Biochemist: A histidine sits on a helix of large ribosomal subunit protein eL8, in the patch this nanobody faces.

The target is: MTKPSFVKFEVPSDLVSKVYEAITLASKTGKLRKGVNESTKSIERGNAKLVIMAEDVTPEEILIHLPILCREKKIPFVYVPSKIELGKAAGIEVPTSSISIVEEGESKKVLADVVHKIEALKK

The starting nanobody is: QVQLVESGGGMVQPGGSLRLSCAASGFTFSDYWMSWVRRAPGKGPEWVSYISDSGSITLYADSVKGRFTISRDNAKNTLYLQMNSLKPEDTALYYCARHDPLTGDYDYWGQGTQVTVSS

The predicted pose of the binder on its target:
Amino acid sequence: MTKPSFVKFEVPSDLVSKVYEAITLASKTGKLRKGVNESTKSIERGNAKLVIMAEDVTPEEILIHLPILCREKKIPFVYVPSKIELGKAAGIEVPTSSISIVEEGESKKVLADVVHKIEALKK
Amino acid sequence: QVQLVESGGGMVQPGGSLRLSCAASGFTFSDYWMSWVRRAPGKGPEWVSYISDSGSITLYADSVKGRFTISRDNAKNTLYLQMNSLKPEDTALYYCARHDPLTGDYDYWGQGTQVTVSS
Repeated sequence: MTKPSFVKFEVPSDLVSKVYEAITLASKTGKLRKGVNESTKSIERGNAKLVIMAEDVTPEEILIHLPILCREKKIPFVYVPSKIELGKAAGIEVPTSSISIVEEGESKKVLADVVHKIEALKK
Repeated sequence: QVQLVESGGGMVQPGGSLRLSCAASGFTFSDYWMSWVRRAPGKGPEWVSYISDSGSITLYADSVKGRFTISRDNAKNTLYLQMNSLKPEDTALYYCARHDPLTGDYDYWGQGTQVTVSS
């Protein structure tokens, strides 16, 4: 299985499930930014709490800058397999290349757990 | 209706330079990320570079880094690609392409402009 170049680490399926849970909770009780342009702006402004990227994006190149920016701004980032499922978790009926959680809402505890687990994967 | 029209291609010797332009109309150009994509004869598309809506973010394929510069003039609705130190392997049909801001997909393409690098 060939991963796109922007995918820097493997995400276990049980962590993917927690990521979707965090997104859904933040969609309902917090704030999301949706799509590559809005995600990029949230990173540059320092508002992003977590950035999520779909692994099945074509062209993959459109997301190459996101991990770079997240590292520079010290913002956690993570991957999920499907842009269709990412869109659904965010409450929209179209595929979505990336999502930024900017206000946690009720996702705060789940998000903290997700971020902790992401940091373990990167080491 | 969305239109993208590339120009500036031609024949040039190795080491030479060309500047490609892409005139955009039918949409708010300054709201969209844009790419240059090229197609060599008998090959599939190869991404060359992209530029963000404001121009603040640019990225290049490794094969063109340091030789090509993408830019845009949002007041003139025009995308540019400055190509220096051209090589025979840069020979291709060059397209400008627009990205959907939500999905990231290329949603509109121009007709392409031919660049030929040969002795």

How do they meet?

Structural biologist: All structures and binding effects here come from evaluating computer-built interfaces, not from measurement. Numbering is sequential, with no antibody scheme. That histidine, the target's His65, lies against the binder's Trp33, Tyr50 and Ile57, while CDR3 reaches neighbouring target loops. Each mutant is compared with the template, the best design so far.

Biochemist: What does Trp33His do in CDR1?

Structural biologist: It is predicted to be very damaging. Tryptophan spans the target's Asn37, Thr40, Ile62 and His65, bridging helices. A smaller, more polar ring probably covers them poorly, though this mutant has no reliable pose to inspect.

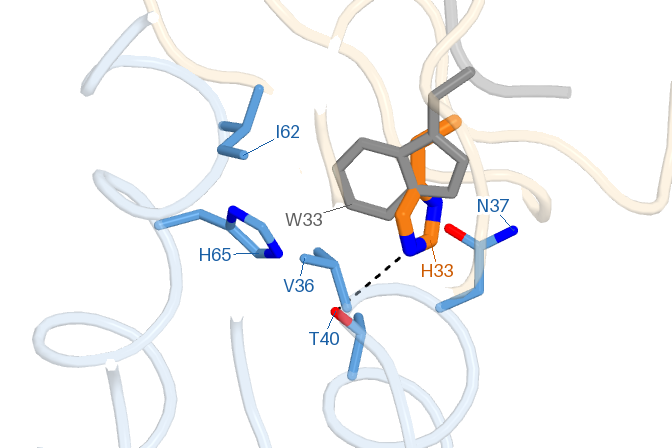
Trp33His, with the old side chain gray, the new one orange, and target residues including Asn37, Ile62 and His65 blue. Only one of the repeated predictions is pictured each time, with dashes for its possible hydrogen bonds; only those that persist from model to model count as bonds in the text.

Biochemist: And His99Met with Asp105Trp, in CDR3?

Structural biologist: That mutant is much less likely to bind, by the model. In the template, His99 rests on the target's Ile62 and Asp105 forms a salt bridge with its Lys83. Tryptophan cannot supply that charge, but the new contacts are uncertain and either mutation could be responsible.

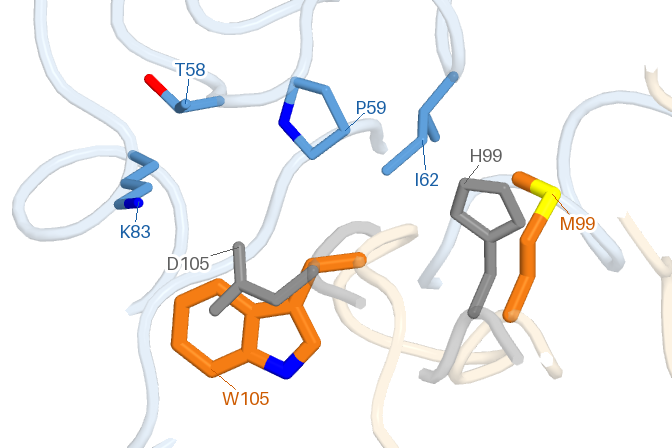
His99Met and Asp105Trp near target Pro59, Ile62 and Lys83.

Biochemist: How about Trp33Ser?

Structural biologist: It is predicted to diminish binding. No trustworthy pose emerges, but serine seems too short to replace a ring lying across the target's Ile62 and His65.

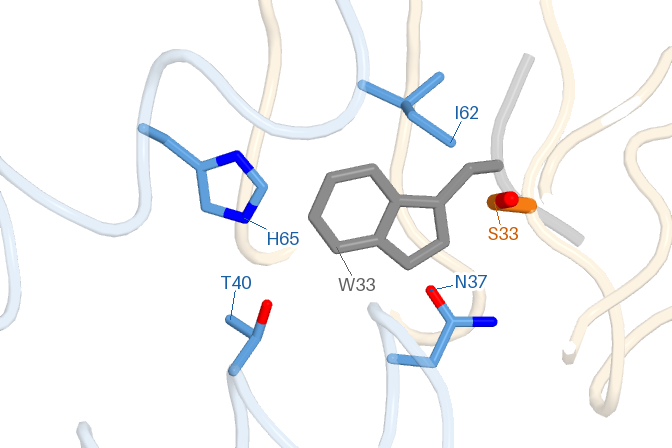
Trp33Ser beside target Asn37, Thr40, Ile62 and His65.

Biochemist: What happens with Tyr106Val in CDR3?

Structural biologist: It comes out far behind in the prediction. Tyrosine leans on the target's Pro59, and aromatic faces pair well with proline rings. Valine presumably lacks the reach and flat surface, although its placement is unresolved.

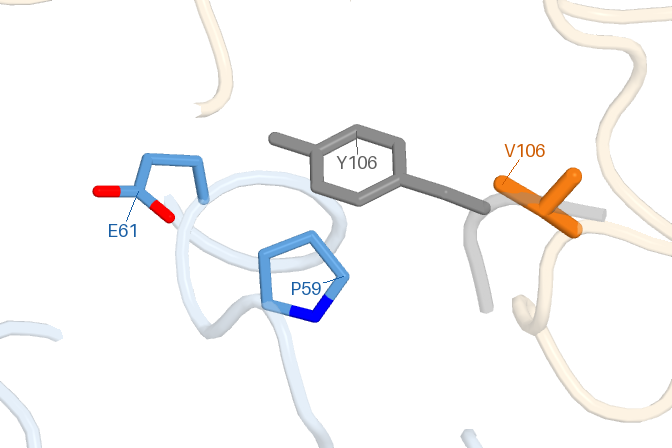
Tyr106Val with target Pro59 and Glu61.

Biochemist: And Pro101Thr plus Gly104Leu, in the same loop?

Structural biologist: The pair is predicted to be very harmful. Pro101 makes a backbone hydrogen bond to the target's Val36, and Gly104 just grazes its Thr58, Pro59, Ile62 and Ser97. Losing proline's rigidity while adding bulk at glycine may distort the loop; there is no dependable structure to check.

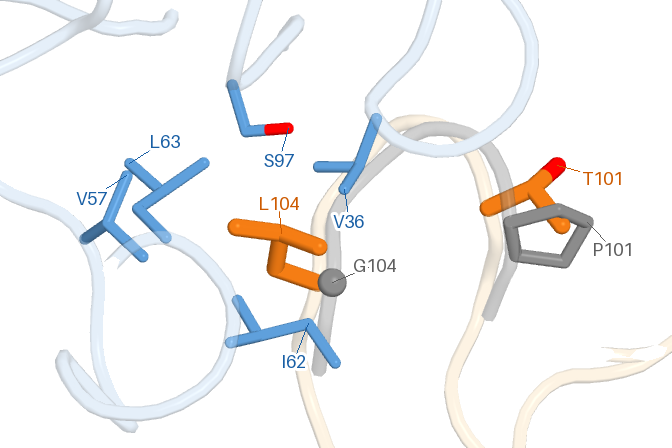
Pro101Thr and Gly104Leu among target Val36, Ile62 and Ser97.

Biochemist: What about Tyr106Asn?

Structural biologist: It is predicted to diminish binding sharply, and the complex is left uncertain. Neither a polar amide nor greasy valine substitutes, suggesting that the target's Pro59 favors a broad ring.

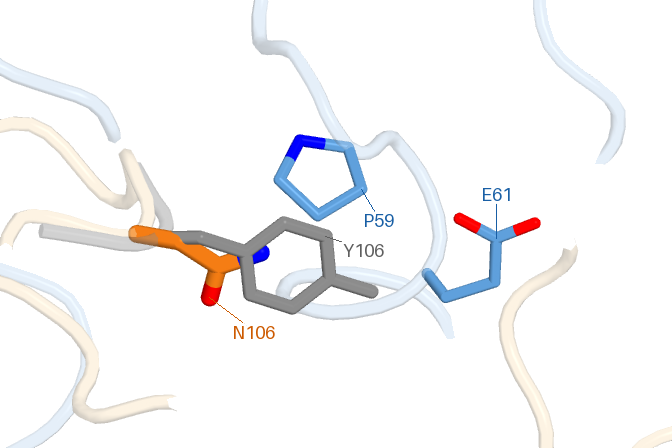
Tyr106Asn next to target Pro59 and Glu61.

Biochemist: How does Asp105Ala with Tyr106His fare?

Structural biologist: Far behind in the prediction, with no settled pose. Histidine still offers the target's Pro59 a ring, albeit smaller, but alanine cannot pair with its Lys83. The effects cannot be separated.

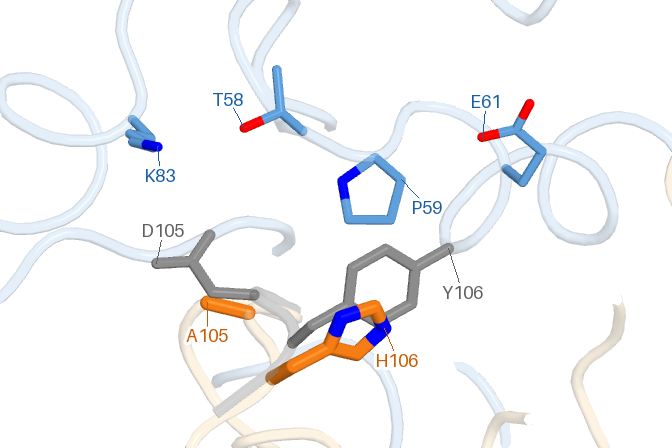
Asp105Ala and Tyr106His near target Pro59 and Lys83.

Biochemist: And Gly104Leu with Asp105Tyr?

Structural biologist: By the model, this mutant is far less likely to bind. Its geometry is unclear, but leucine may crowd the space glycine leaves, and tyrosine removes the negative charge facing the target's Lys83.

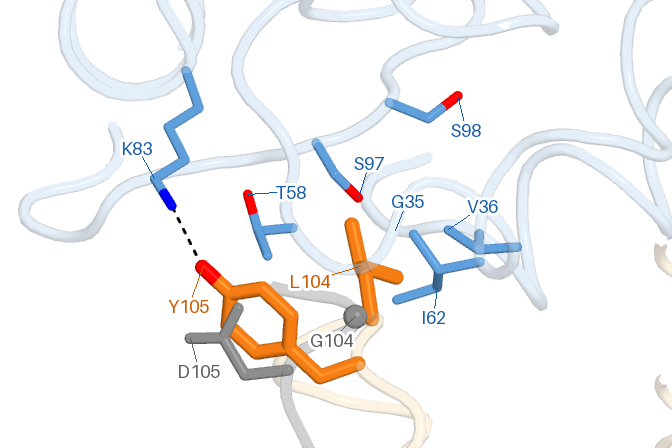
Gly104Leu and Asp105Tyr with target Ile62, Lys83 and Ser97.

Biochemist: In CDR2, what do Tyr50Phe and Asp53Tyr do?

Structural biologist: Together they are predicted to be severely damaging. Tyr50 hydrogen-bonds to the target's His65, both backbone and side chain, and Asp53 to its Asn37. Phenylalanine lacks the hydroxyl and tyrosine is much bulkier than aspartate, so these bonds may be lost, though the mutant cannot be placed reliably.

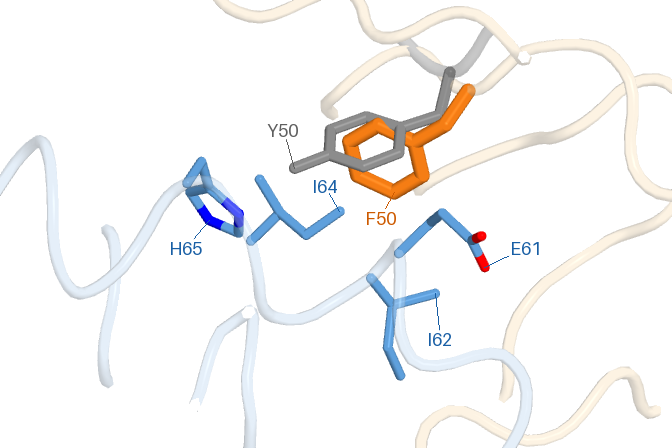
Tyr50Phe against target Glu61, Ile62, Ile64 and His65.

Biochemist: What of Thr103Ser with Asp105Glu, in CDR3?

Structural biologist: That pair is predicted to be advantageous and becomes the template. Thr103 only brushes the target's Pro95, whereas serine settles against it. Glutamate keeps the salt bridge to the target's Lys83, and the binder's Trp33 gains contact with target Val36. A longer acid and a slimmer neighbour may let the loop sit better, but neither earns the credit alone.

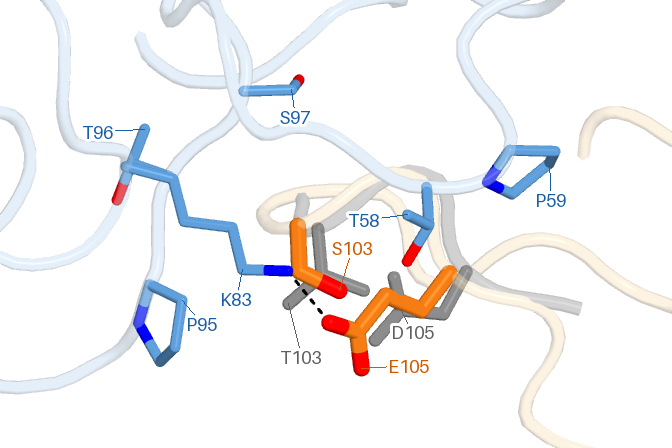
Thr103Ser and Asp105Glu beside target Lys83, Pro95 and Ser97.

Biochemist: And Leu59Phe in CDR2 with Leu102Asp in CDR3?

Structural biologist: They are predicted to be highly harmful. Leu59 touches the target's Ile64; Leu102 lies along its Lys34 and bonds through the backbone to its Ser97. Lacking a credible pose, I can only infer that phenylalanine is too bulky, or that aspartate pays for shedding water in a partly nonpolar spot.

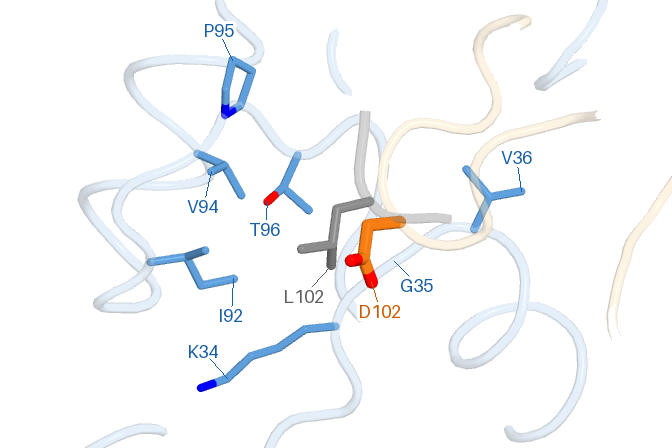
Leu102Asp among target Lys34, Ile92 and Val94.

Biochemist: How about Trp33Met with Leu102Thr?

Structural biologist: This mutant falls far behind in the prediction. It gives up the aromatic face on the target's His65 and shortens the side chain beside its Lys34. Both could loosen packing, but the new arrangement is undetermined.

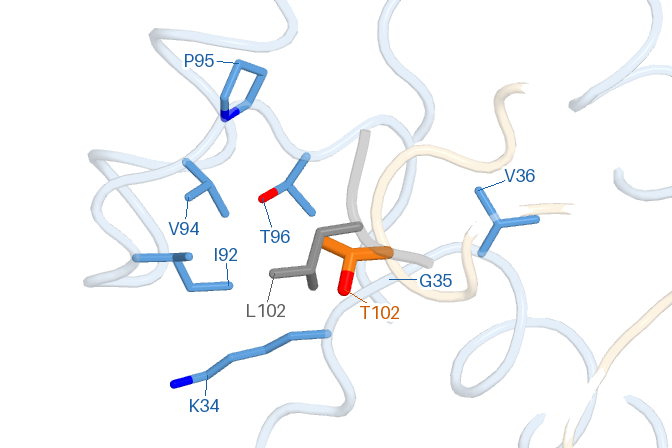
Leu102Thr with target Lys34, Ile92 and Val94.

Biochemist: What do Ser56Arg and Leu59Val do in CDR2?

Structural biologist: They are predicted to boost binding greatly, and both join the template. Serine hardly reaches the target's Glu44, while arginine forms a salt bridge with it; valine keeps leucine's contact with target Ile64. The binder's Trp47 now also meets Ile64, Tyr50 bonds to the backbone of target Ile62, and Leu102 contacts target Val94, although Pro101 loses its backbone bond. The new charge pair is a plausible cause, but it is not isolated.

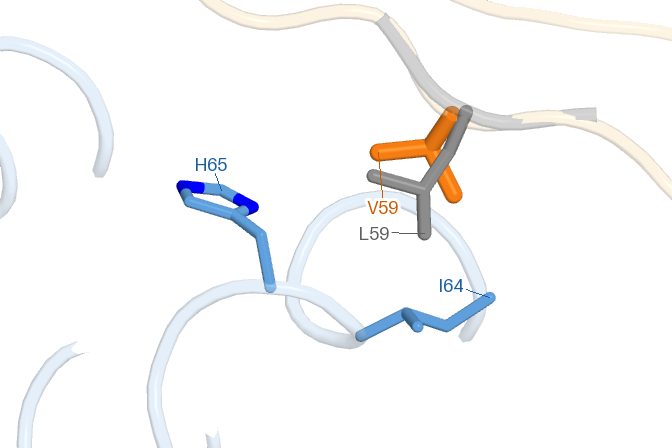
Leu59Val next to target Ile64 and His65.

Biochemist: And Trp33Phe?

Structural biologist: It is predicted to be helpful, so the template takes it on. Phenylalanine retains packing against the target's Val36, Asn37, Ile62 and His65, giving up Thr40 and a hydrogen bond to Asn37. That asparagine also loses its bond to the binder's Asp53 but gains one to the Asp31 backbone. The binder's Pro101 recovers its bond to target Val36, while Leu102 leaves target Ile92. Given histidine and serine, I infer that a nonpolar aromatic face matters more than sheer size.

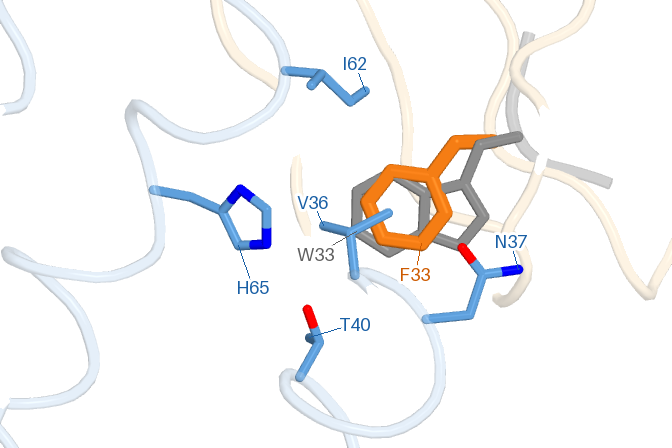
Trp33Phe amid target Val36, Asn37, Ile62 and His65.

Biochemist: What about Tyr32Lys in CDR1 with Pro101Ser?

Structural biologist: They are predicted to be tolerated, with no real change, so the template stays. Either residue at 32 merely skims the target's Asn37. Serine keeps the backbone bond to target Val36 and adds a hydrogen bond to Asn37, so proline itself appears dispensable here.

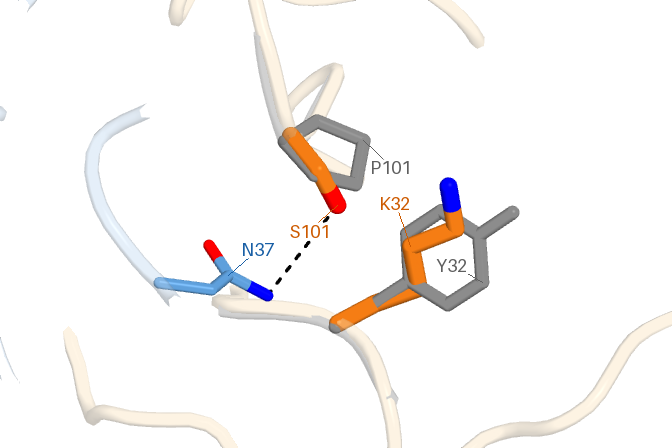
Tyr32Lys and Pro101Ser around target Asn37.

Biochemist: And Phe33Met with Val59Thr?

Structural biologist: Binding is much less likely, by the model. Methionine holds the target's Val36 and Asn37 but loses Ile62 and His65, and threonine slips off its Ile64. The binder's Tyr50 loses backbone bonds to target Glu61 and Ile62. New contacts with the target's Asn37 and Thr40 apparently cannot make up for the looser hold on the His65 helix.

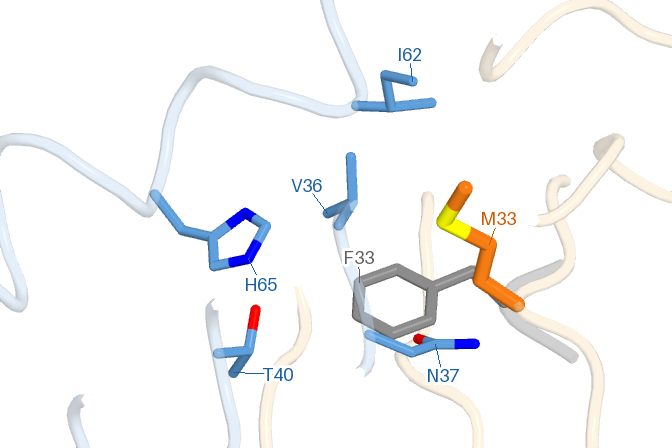
Phe33Met with target Val36, Asn37, Ile62 and His65.

Biochemist: How do Tyr32His and Glu105Leu fare?

Structural biologist: They are predicted to be strongly damaging. Position 32 stays peripheral, while leucine forfeits the salt bridge to the target's Lys83 and scarcely touches anything. The binder's Phe33, His99 and Ser103 also lose packing. That points to the missing acid, without proving it.

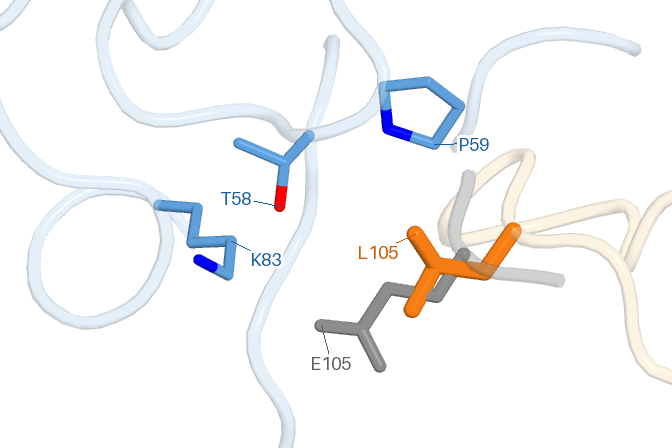
Glu105Leu near target Thr58, Pro59 and Lys83.

Biochemist: And His99Leu?

Structural biologist: It comes out far behind in the prediction. Histidine contacts the target's Pro59 and Ile62, whereas leucine keeps only Ile62. The flat ring may fit better than an aliphatic chain, though that lost contact hardly explains so large an effect.

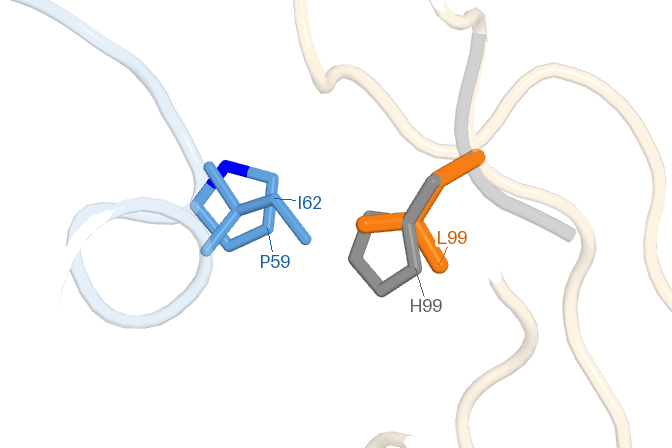
His99Leu beside target Pro59 and Ile62.

Biochemist: Which design is best overall?

Structural biologist: The one carrying Trp33Phe, Ser56Arg, Leu59Val, Thr103Ser and Asp105Glu. It comes out far ahead of the start in the prediction, with a confidently modelled interface.

Its sequence is: QVQLVESGGGMVQPGGSLRLSCAASGFTFSDYFMSWVRRAPGKGPEWVSYISDSGRITVYADSVKGRFTISRDNAKNTLYLQMNSLKPEDTALYYCARHDPLSGEYDYWGQGTQVTVSS

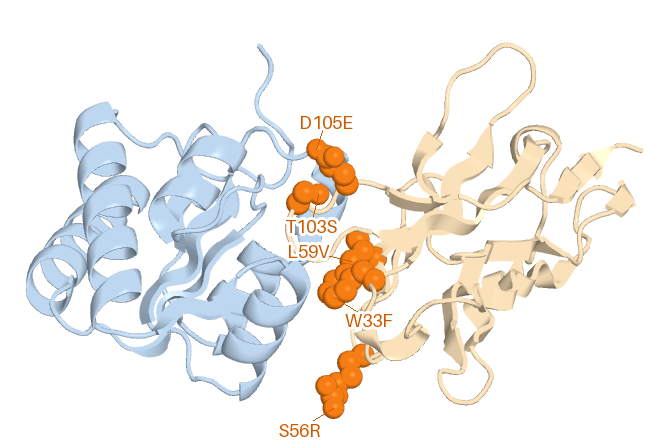
The whole final complex, with the target pale blue, the binder pale orange and side chains that differ from the start as orange spheres.

Biochemist: So what does this target want from a binder?

Structural biologist: The predictions favor an aromatic core over the target's Ile62 and His65: phenylalanine at binder position 33, and tyrosine at 50 for packing and hydrogen bonds. The binder's His99 and Tyr106 supply rings for target Pro59, and its Trp47 and Val59 cover target Ile64. In CDR3, the backbone at 101 and 102 pairs with the target's Val36 and Ser97, followed by small residues at 103 and 104. Complementary charges surround this core, with the binder's Arg56, Asp53 and Glu105 facing the target's Glu44, Lys41 and Lys83 respectively.

They disfavor polar or nonaromatic residues at 33, smaller ones at 106 and leucine at 99. Less certainly, since the evidence comes from paired mutations, they also argue against removing the acid at 105, adding bulk at 104, or putting short polar side chains at 59 or 102.